Side-chain replacements in a minibinder against an amino acid decarboxylase

The surface covered by the binder, on an amino acid decarboxylase from Pseudomonadota, consisted of a helical stretch near the start of the target chain, an adjoining strand and loop, and a second loop further along. The 90-residue minibinder lay across it mainly with its third and fourth helices. All structures and binding effects described here were computed, and none was measured.

Target sequence: MALKQYGIEKFGRLIDQNIAQGHYFSGLIEAEPTLELTAPTSINIVCFRYRGDGLTAERQKALDTEIMLRLQEDGIAALSDTTVHGQHCLRVAINNHRTRRDDLDLLVRETVRLGQEISRPGVAG

Starting binder sequence: SGKFKEFFKPMSLEEVKEFQKNMIKEYEEALKEALSKPLKDYLKWLIRYNKKKIKKHPDNVDYLRELADIMLELFVEIMAVVEFHKALAQ

Predicted complex (target, then binder):
Amino acid sequence: MALKQYGIEKFGRLIDQNIAQGHYFSGLIEAEPTLELTAPTSINIVCFRYRGDGLTAERQKALDTEIMLRLQEDGIAALSDTTVHGQHCLRVAINNHRTRRDDLDLLVRETVRLGQEISRPGVAG
Amino acid sequence: SGKFKEFFKPMSLEEVKEFQKNMIKEYEEALKEALSKPLKDYLKWLIRYNKKKIKKHPDNVDYLRELADIMLELFVEIMAVVEFHKALAQ
Repeated sequence: MALKQYGIEKFGRLIDQNIAQGHYFSGLIEAEPTLELTAPTSINIVCFRYRGDGLTAERQKALDTEIMLRLQEDGIAALSDTTVHGQHCLRVAINNHRTRRDDLDLLVRETVRLGQEISRPGVAG
Repeated sequence: SGKFKEFFKPMSLEEVKEFQKNMIKEYEEALKEALSKPLKDYLKWLIRYNKKKIKKHPDNVDYLRELADIMLELFVEIMAVVEFHKALAQ
């Protein structure tokens, strides 16, 4: 009976899906001028931040933290934060084979929208 | 602990650059061994990403040391997947 082999092959496909999704998400971030990757993407972990031109490190951290909290409140993503190269950033772990391209597209769009909204100085009137 | 770190002298700028050059060669060899399209595409992207960041920070030894640590950690994870894929292909 190849039940053990079947489980291993399914696990292999799930790993490949995680790799593909992490790479796809990294591409979306690299294409977005207001976002940047803060570390090389691992097999399933992507680290990035919203570019806060002219912000102090403390204000950059507050901006990214507020973005994270709003994404969590709106049910868009379960993510965490960390620090890489002395830079506060957001961390997304792709642990779920049900993650779809559309979910990642939405996550990028909402991250950009929230970053612009939170960092807006109130001159757009 | 912090005392253990004192026994290992940190790499100089030139040492870390040589280490990173060698790690990129190891990534290129892993790419040749990669059996899945997602893993191949990711490795190609990762090699380009690391080359770009090394070039962008040519004199920032603290940045390059941390990047080197990450490069090594990712290589270990990548080789686990490479070997897992080879085992599936048996």

Each design was made from, and compared with, the best sequence up to that point, called the parent sequence. Replaced residues always belong to the binder.

1. The first design had valine in place of Leu39, isoleucine in place of Asn50 and aspartate in place of Ile70. Leu39 had grazed target Ile19 and Asn50 target Pro40, while Ile70 had packed against that proline. Predicted affinity decreased sharply, and the starting sequence remained the parent. No reliable pose emerged. A charge beside the nonpolar proline ring may have been costly, but the three replacements could not be separated.

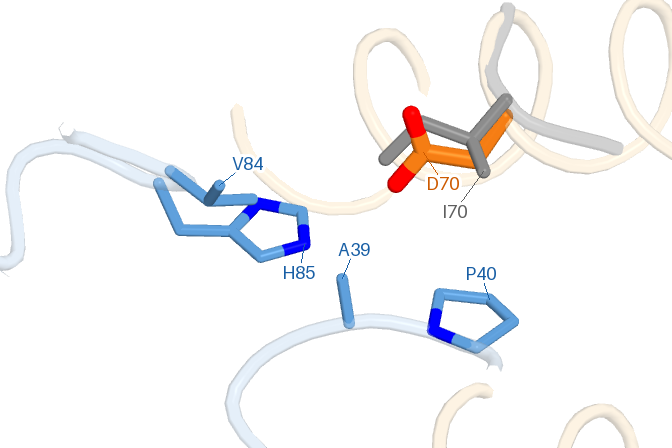
Aspartate in place of Ile70, laid onto the parent's pose near target Ala39, Pro40, Val84 and His85, with the old side chain gray, the new one orange and target residues blue. Here and below, any dashes link polar atoms that lie close in one sampled model; only those that persist from model to model count as bonds in the text.

2. Lysine was put in place of Tyr42, in helix 3, which had lain against target Ile19, Thr41 and Ser42 and hydrogen-bonded to the Thr41 backbone. This design was a far poorer predicted binder and was dropped. It could not be placed on the target with confidence. Since nothing else changed, the tyrosine appeared essential: a flexible, charged chain presumably could not supply both a broad packing face and a well-positioned hydroxyl.

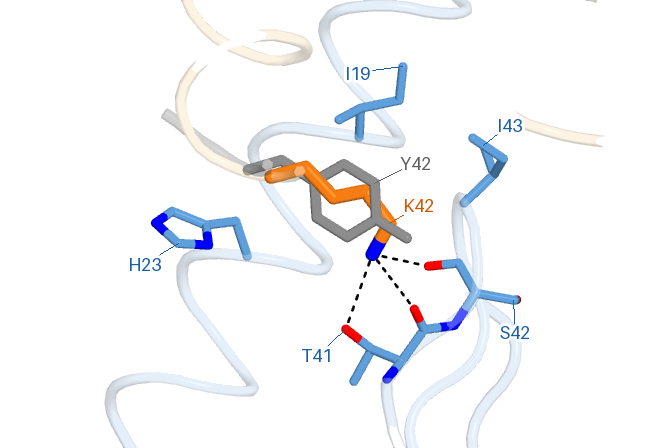
Lysine in place of Tyr42, with target Ile19, His23, Thr41, Ser42 and Ile43.

3. The next design carried histidine in place of Glu66, a helix 4 residue that had packed on target His85 and formed hydrogen bonds with it, including to its backbone. Computed binding went down, so the glutamate stayed. The histidine still packed on and bonded to target His85, and binder Tyr42 gained contact with target Ile43, but the backbone bond was gone. A carboxylate was probably the better partner for that backbone.

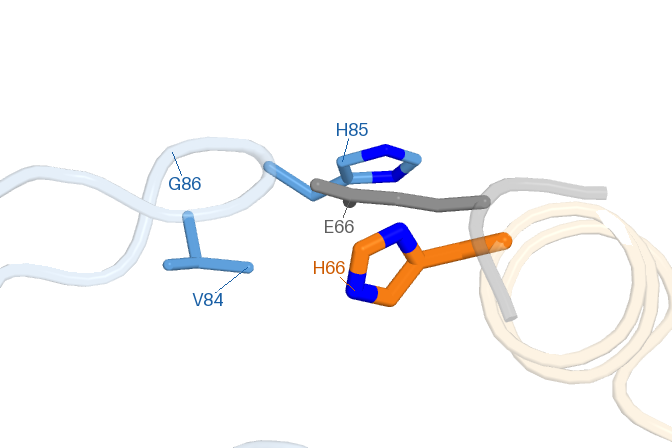
Histidine in place of Glu66, with target Val84, His85 and Gly86.

4. Glutamate in place of Asp41 was combined with tyrosine in place of Leu46 and leucine in place of Tyr63. Asp41 had only brushed target His23, and Leu46 target Pro40 and Thr41, whereas Tyr63 had rested on target His85. The result was a large decrease in predicted affinity, and the design was set aside. Its pose was uncertain. Loss of the ring at position 63 and crowding at position 46 were both plausible causes.

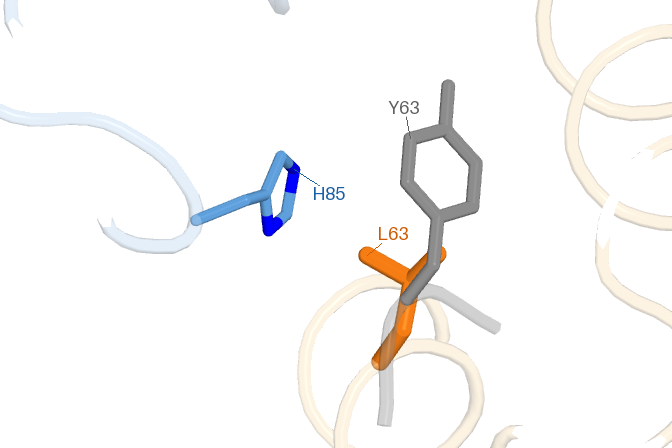
Leucine in place of Tyr63, with target His85.

5. This design had proline in place of Leu39, histidine in place of Tyr63 and serine in place of Leu67. The old residues had, respectively, skimmed target Ile19, packed on target His85 and packed on target Pro40. Computed binding fell steeply, leaving the parent sequence unchanged. No dependable complex was obtained. Proline tends to disrupt a helix, and serine offers little nonpolar surface to a partner, so either could have contributed.

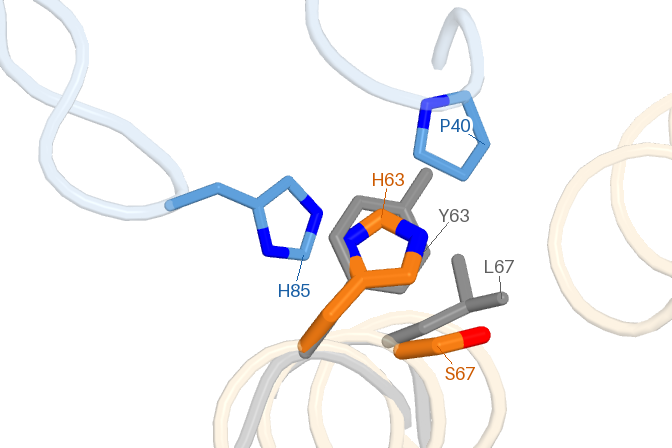
Serine in place of Leu67 and histidine in place of Tyr63, laid onto the parent's pose, with target Pro40 and His85.

6. Along helix 4, tyrosine went in place of Leu67, valine in place of Ile70 and lysine in place of Leu74. All had packed around target Pro40, with Leu74 also reaching target Ser42. The design was a much poorer predicted binder and was not kept. The new side chains preserved those contacts, Lys74 added a hydrogen bond to Ser42, and binder Tyr42 reached target Ile43. However, binder Tyr63 left target His85, and binder Glu66 lost its backbone bond there. The reshaped cluster may have fitted less well and displaced the neighbouring part of the helix.

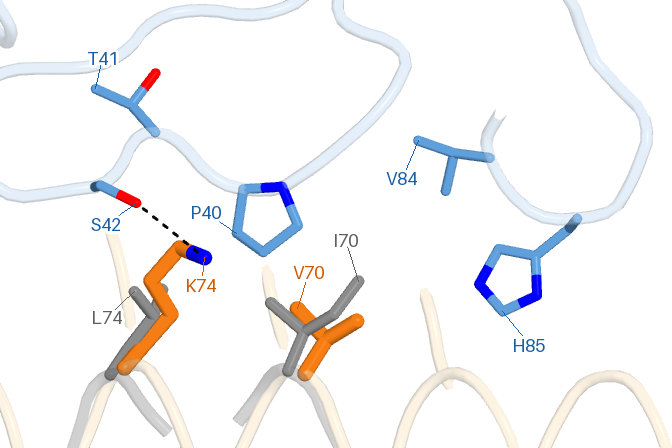
Lysine in place of Leu74 and valine in place of Ile70, with target Pro40, Thr41, Ser42, Val84 and His85.

7. Arginine in place of Tyr49 came with phenylalanine in place of Leu74 and leucine in place of Glu77. Tyr49 had covered target Leu37, Ala39 and Pro40; Leu74 had met target Pro40 and Ser42; Glu77 had been at the fringe of target Ser42 and Ile43. Predicted affinity decreased greatly, and the parent was retained. With no trustworthy pose the cause stayed open, although arginine seemed a poor match for the nonpolar patch under Tyr49.

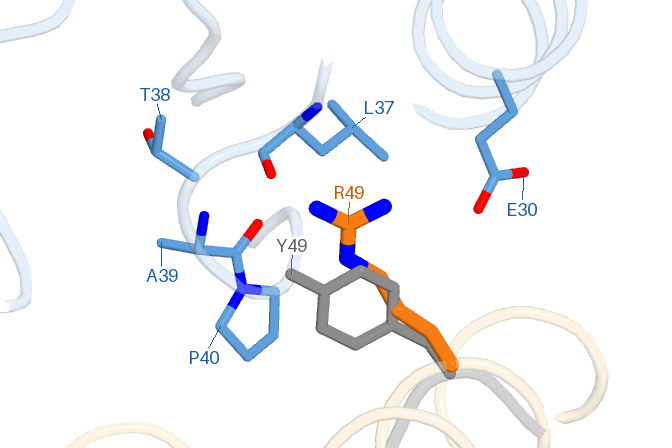
Arginine in place of Tyr49, laid onto the parent's pose, with target Glu30, Leu37, Ala39 and Pro40.

8. The design that followed had histidine in place of Tyr49, arginine in place of Lys52 and asparagine in place of Leu88. Tyr49 had lain on target Leu37, Ala39 and Pro40, Lys52 had scarcely reached target Glu30, and Leu88 had packed on target Ile8 and Glu9. Computed binding went far down, and these replacements were discarded. The binder found no convincing placement, possibly because packing residues at widely separated sites had both become more polar.

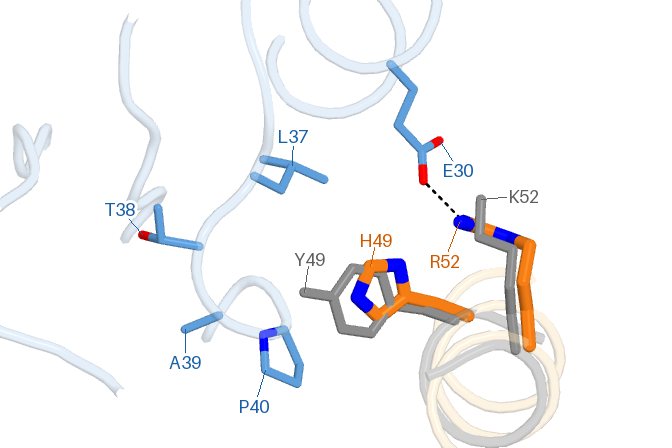
Histidine in place of Tyr49 and arginine in place of Lys52, with target Glu30, Leu37, Ala39 and Pro40.

9. Helix 4 received isoleucine in place of Val61, lysine in place of Glu77 and lysine in place of Met79. Only Glu77 had touched the target with any regularity, lightly, at Ser42 and Ile43. Predicted affinity increased, and this design became the parent sequence. Lys77 hydrogen-bonded to target Ser42, while the other new residues stayed off the interface. Binder Tyr42 exchanged its packing on Ser42 for packing and a backbone hydrogen bond at target Ile43. Binder Leu39 settled on target Ile19, and binder Leu74 left target Pro40. The long lysine at position 77 may have helped seat the target loop, though its effect was not isolated.

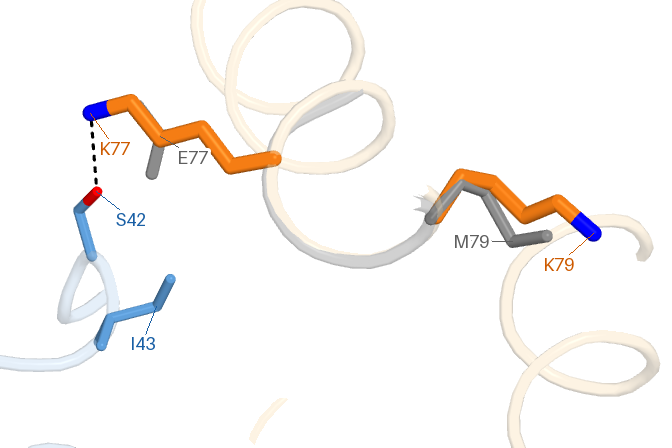
Lysines in place of Glu77 and Met79, with target Ser42 and Ile43.

10. Alanine was put in place of Leu46, phenylalanine in place of Lys77 and methionine in place of Leu88. Leu46 had grazed target Pro40 and Thr41, Lys77 had bonded to target Ser42, and Leu88 had sat against target Ile8 and Glu9. A far poorer predicted binder resulted, so design 9 remained the parent. No pose was credible. Phenylalanine could not make the lysine's hydrogen bond, and alanine may have left a cavity beside helix 3.

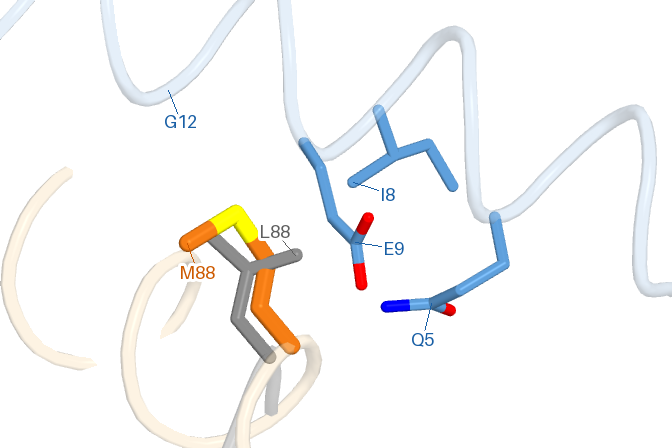
Methionine in place of Leu88, with target Gln5, Ile8, Glu9 and Gly12.

11. The sole replacement here was alanine in place of Leu39, which now packed on target Ile19. Computed binding went down, and leucine was kept. Ala39 made only glancing contact with target Asp16 and Ile19, although binder Trp45 and Leu74 gained packing on target Pro40. A methyl group was probably too small to fill the space at this edge of the interface or to support the neighbouring binder residues.

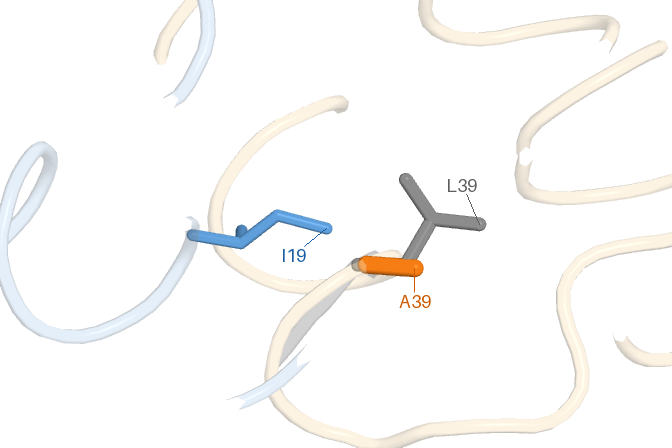
Alanine in place of Leu39, with target Ile19.

12. Threonine was tried in place of Asn50, a helix 3 residue in marginal contact with target Pro40. Predicted affinity decreased, and the replacement was not carried forward. Thr50 touched the proline just as lightly, while binder Pro38 gained packing on target Ala20, and binder Trp45 and Leu74 on target Pro40. The contacts did not explain the decrease.

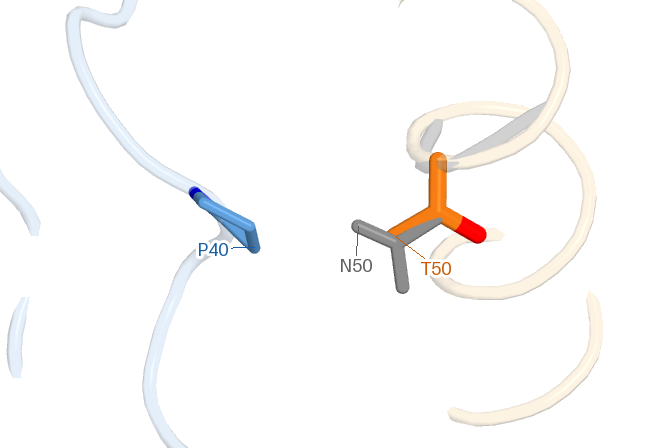
Threonine in place of Asn50, with target Pro40.

13. Arginine in place of Tyr49 was now joined by isoleucine in place of Tyr63 and phenylalanine in place of Leu88. In this parent, Tyr49 had bonded to the backbone of target Ala39 besides covering Leu37, Ala39 and Pro40. Tyr63 had packed on target His85, and Leu88 on target Ile8 and Glu9. Computed binding dropped heavily, and the design was rejected. Its placement was unresolved. The outcome agreed with the earlier losses of these tyrosines, but neither had been replaced alone.

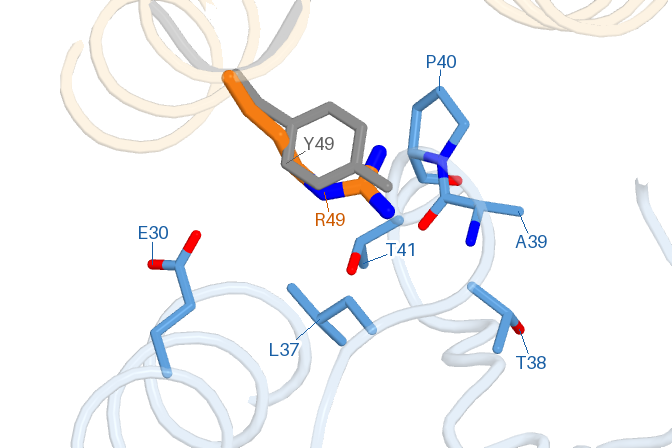
Arginine in place of Tyr49, laid onto the parent's pose, with target Leu37, Ala39, Pro40 and Thr41.

14. This design had serine in place of Asp41, threonine in place of Lys77 and tyrosine in place of the binder's own His85. Asp41 had brushed target His23, while Lys77 had hydrogen-bonded to target Ser42 and binder His85 to target Asp16. It was a poorer predicted binder, and the parent stood. Tyr85 kept the Asp16 bond, packed on target Gly12 and bonded to the backbone of both, and Ser41 still brushed His23. Thr77, however, only grazed target Ile43, and binder Val81 left target Ile15. Losing the Ser42 bond may have outweighed the tyrosine's added contacts.

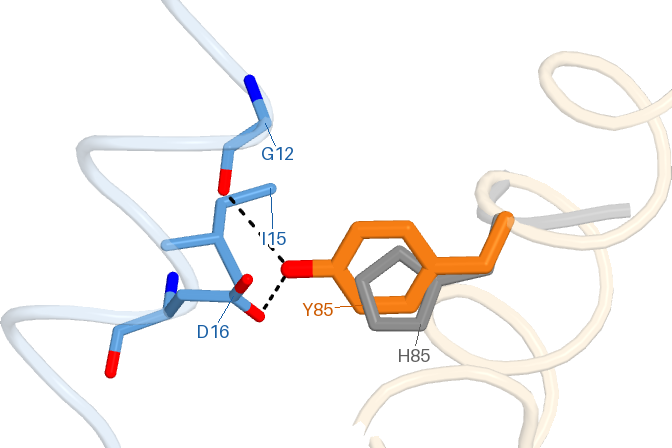
Tyrosine in place of binder His85, with target Gly12, Ile15 and Asp16.

15. Methionine went in place of Phe7 in helix 1, glutamate in place of Pro58 in a loop, and asparagine in place of Phe75 in helix 4. None had been in steady contact with the target. Computed binding went up, making this design the new parent sequence. The new residues also stayed clear of the target. Binder Pro38 gained packing on target Ala20, while binder Leu39 and Val81 lost theirs on target Ile19 and Ile15. These shifts did not account for the gain, which may have arisen within the binder's own fold.

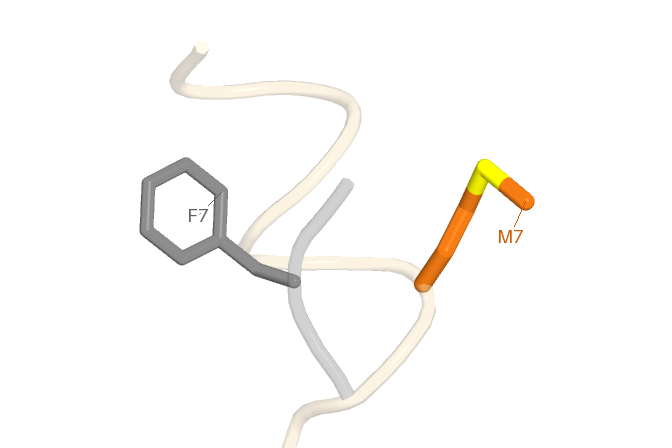
Methionine in place of Phe7, with the old binder laid onto the new pose and no target residue near enough to be drawn.

16. Leucine in place of Tyr42 was combined with phenylalanine in place of Tyr49 and methionine in place of Leu74. Tyr42 had packed on target Ile19 and Ile43 and bonded to the backbone of Thr41 and Ile43. Tyr49 had covered target Leu37, Ala39 and Pro40, and Leu74 had touched target Ser42. Predicted affinity decreased by a wide margin, so design 15 remained the parent. The packing survived and even spread, with Met74 reaching target Ile43 and binder Leu46 target Pro40, but the backbone bonds from position 42 disappeared. Taken with design 2, this suggested that the tyrosine hydroxyl mattered and that nonpolar packing could not substitute for it.

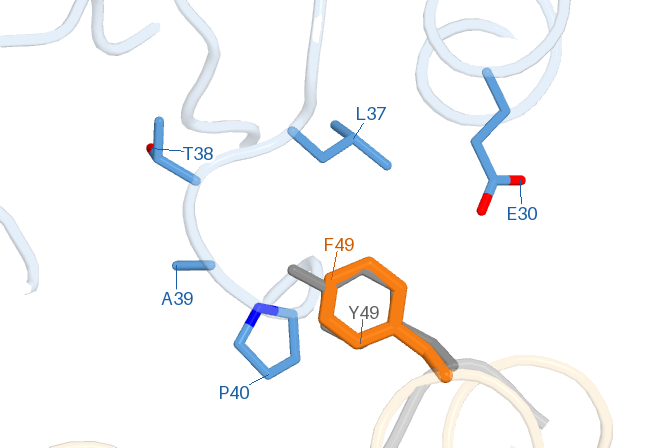
Phenylalanine in place of Tyr49, with target Glu30, Leu37, Ala39 and Pro40.

17. Isoleucine was put in place of Leu74, which in the parent packed only on target Ser42. The design was a better predicted binder and was adopted. Ile74 packed on target Pro40 as well as Ser42, and binder Val81 regained target Ile15. Because the two side chains are isomers, the gain probably came from shape, with branching close to the backbone suiting the space beside the proline.

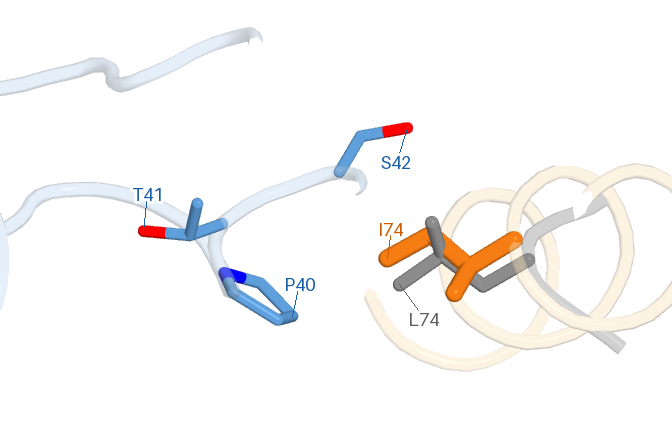
Isoleucine in place of Leu74, with target Pro40, Thr41 and Ser42.

Design 17 was the best overall. It combined the replacements of designs 9, 15 and 17, had a confidently modelled interface, and was a far better predicted binder than the starting sequence.

Final binder sequence: SGKFKEMFKPMSLEEVKEFQKNMIKEYEEALKEALSKPLKDYLKWLIRYNKKKIKKHEDNIDYLRELADIMLEINVKIKAVVEFHKALAQ

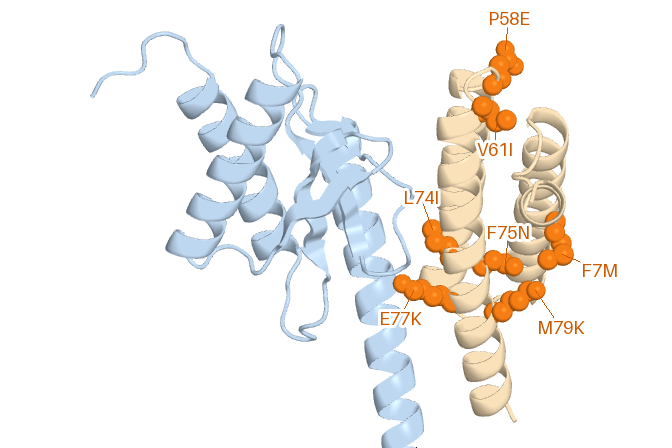
The final complex, with the target pale blue, the binder pale orange and the side chains that differ from the start shown as orange spheres.

The predictions favored a binder that enclosed the target loop from Ala39 to Ile43. The clearest requirement was tyrosine at binder position 42, packing on target Ile19 and bonding to the loop backbone. Around target Pro40 they favored the aromatic Trp45 and Tyr49 on one helix and the aliphatic Leu67, Ile70 and Ile74 on the other, with Trp45 also bonding to target Glu30. Lysine at position 77 supplied a hydrogen bond to target Ser42, while Tyr63 and the acidic Glu66 held target His85. Against the target's first helix, the binder kept nonpolar Val81, Phe84 and Leu88, with Ser36 and His85 bonding to target Asp16, although none of these was tested alone.

Single replacements argued against lysine at binder position 42, histidine at 66, alanine at 39 and threonine at 50. Combined replacements suggested, less firmly, avoiding charged or small polar side chains around target Pro40, and keeping Tyr49, Tyr63 and Lys77. Added contacts did not by themselves raise predicted affinity; the predictions favored preserving the hydrogen bonds to the target backbone and refining nonpolar shape around them.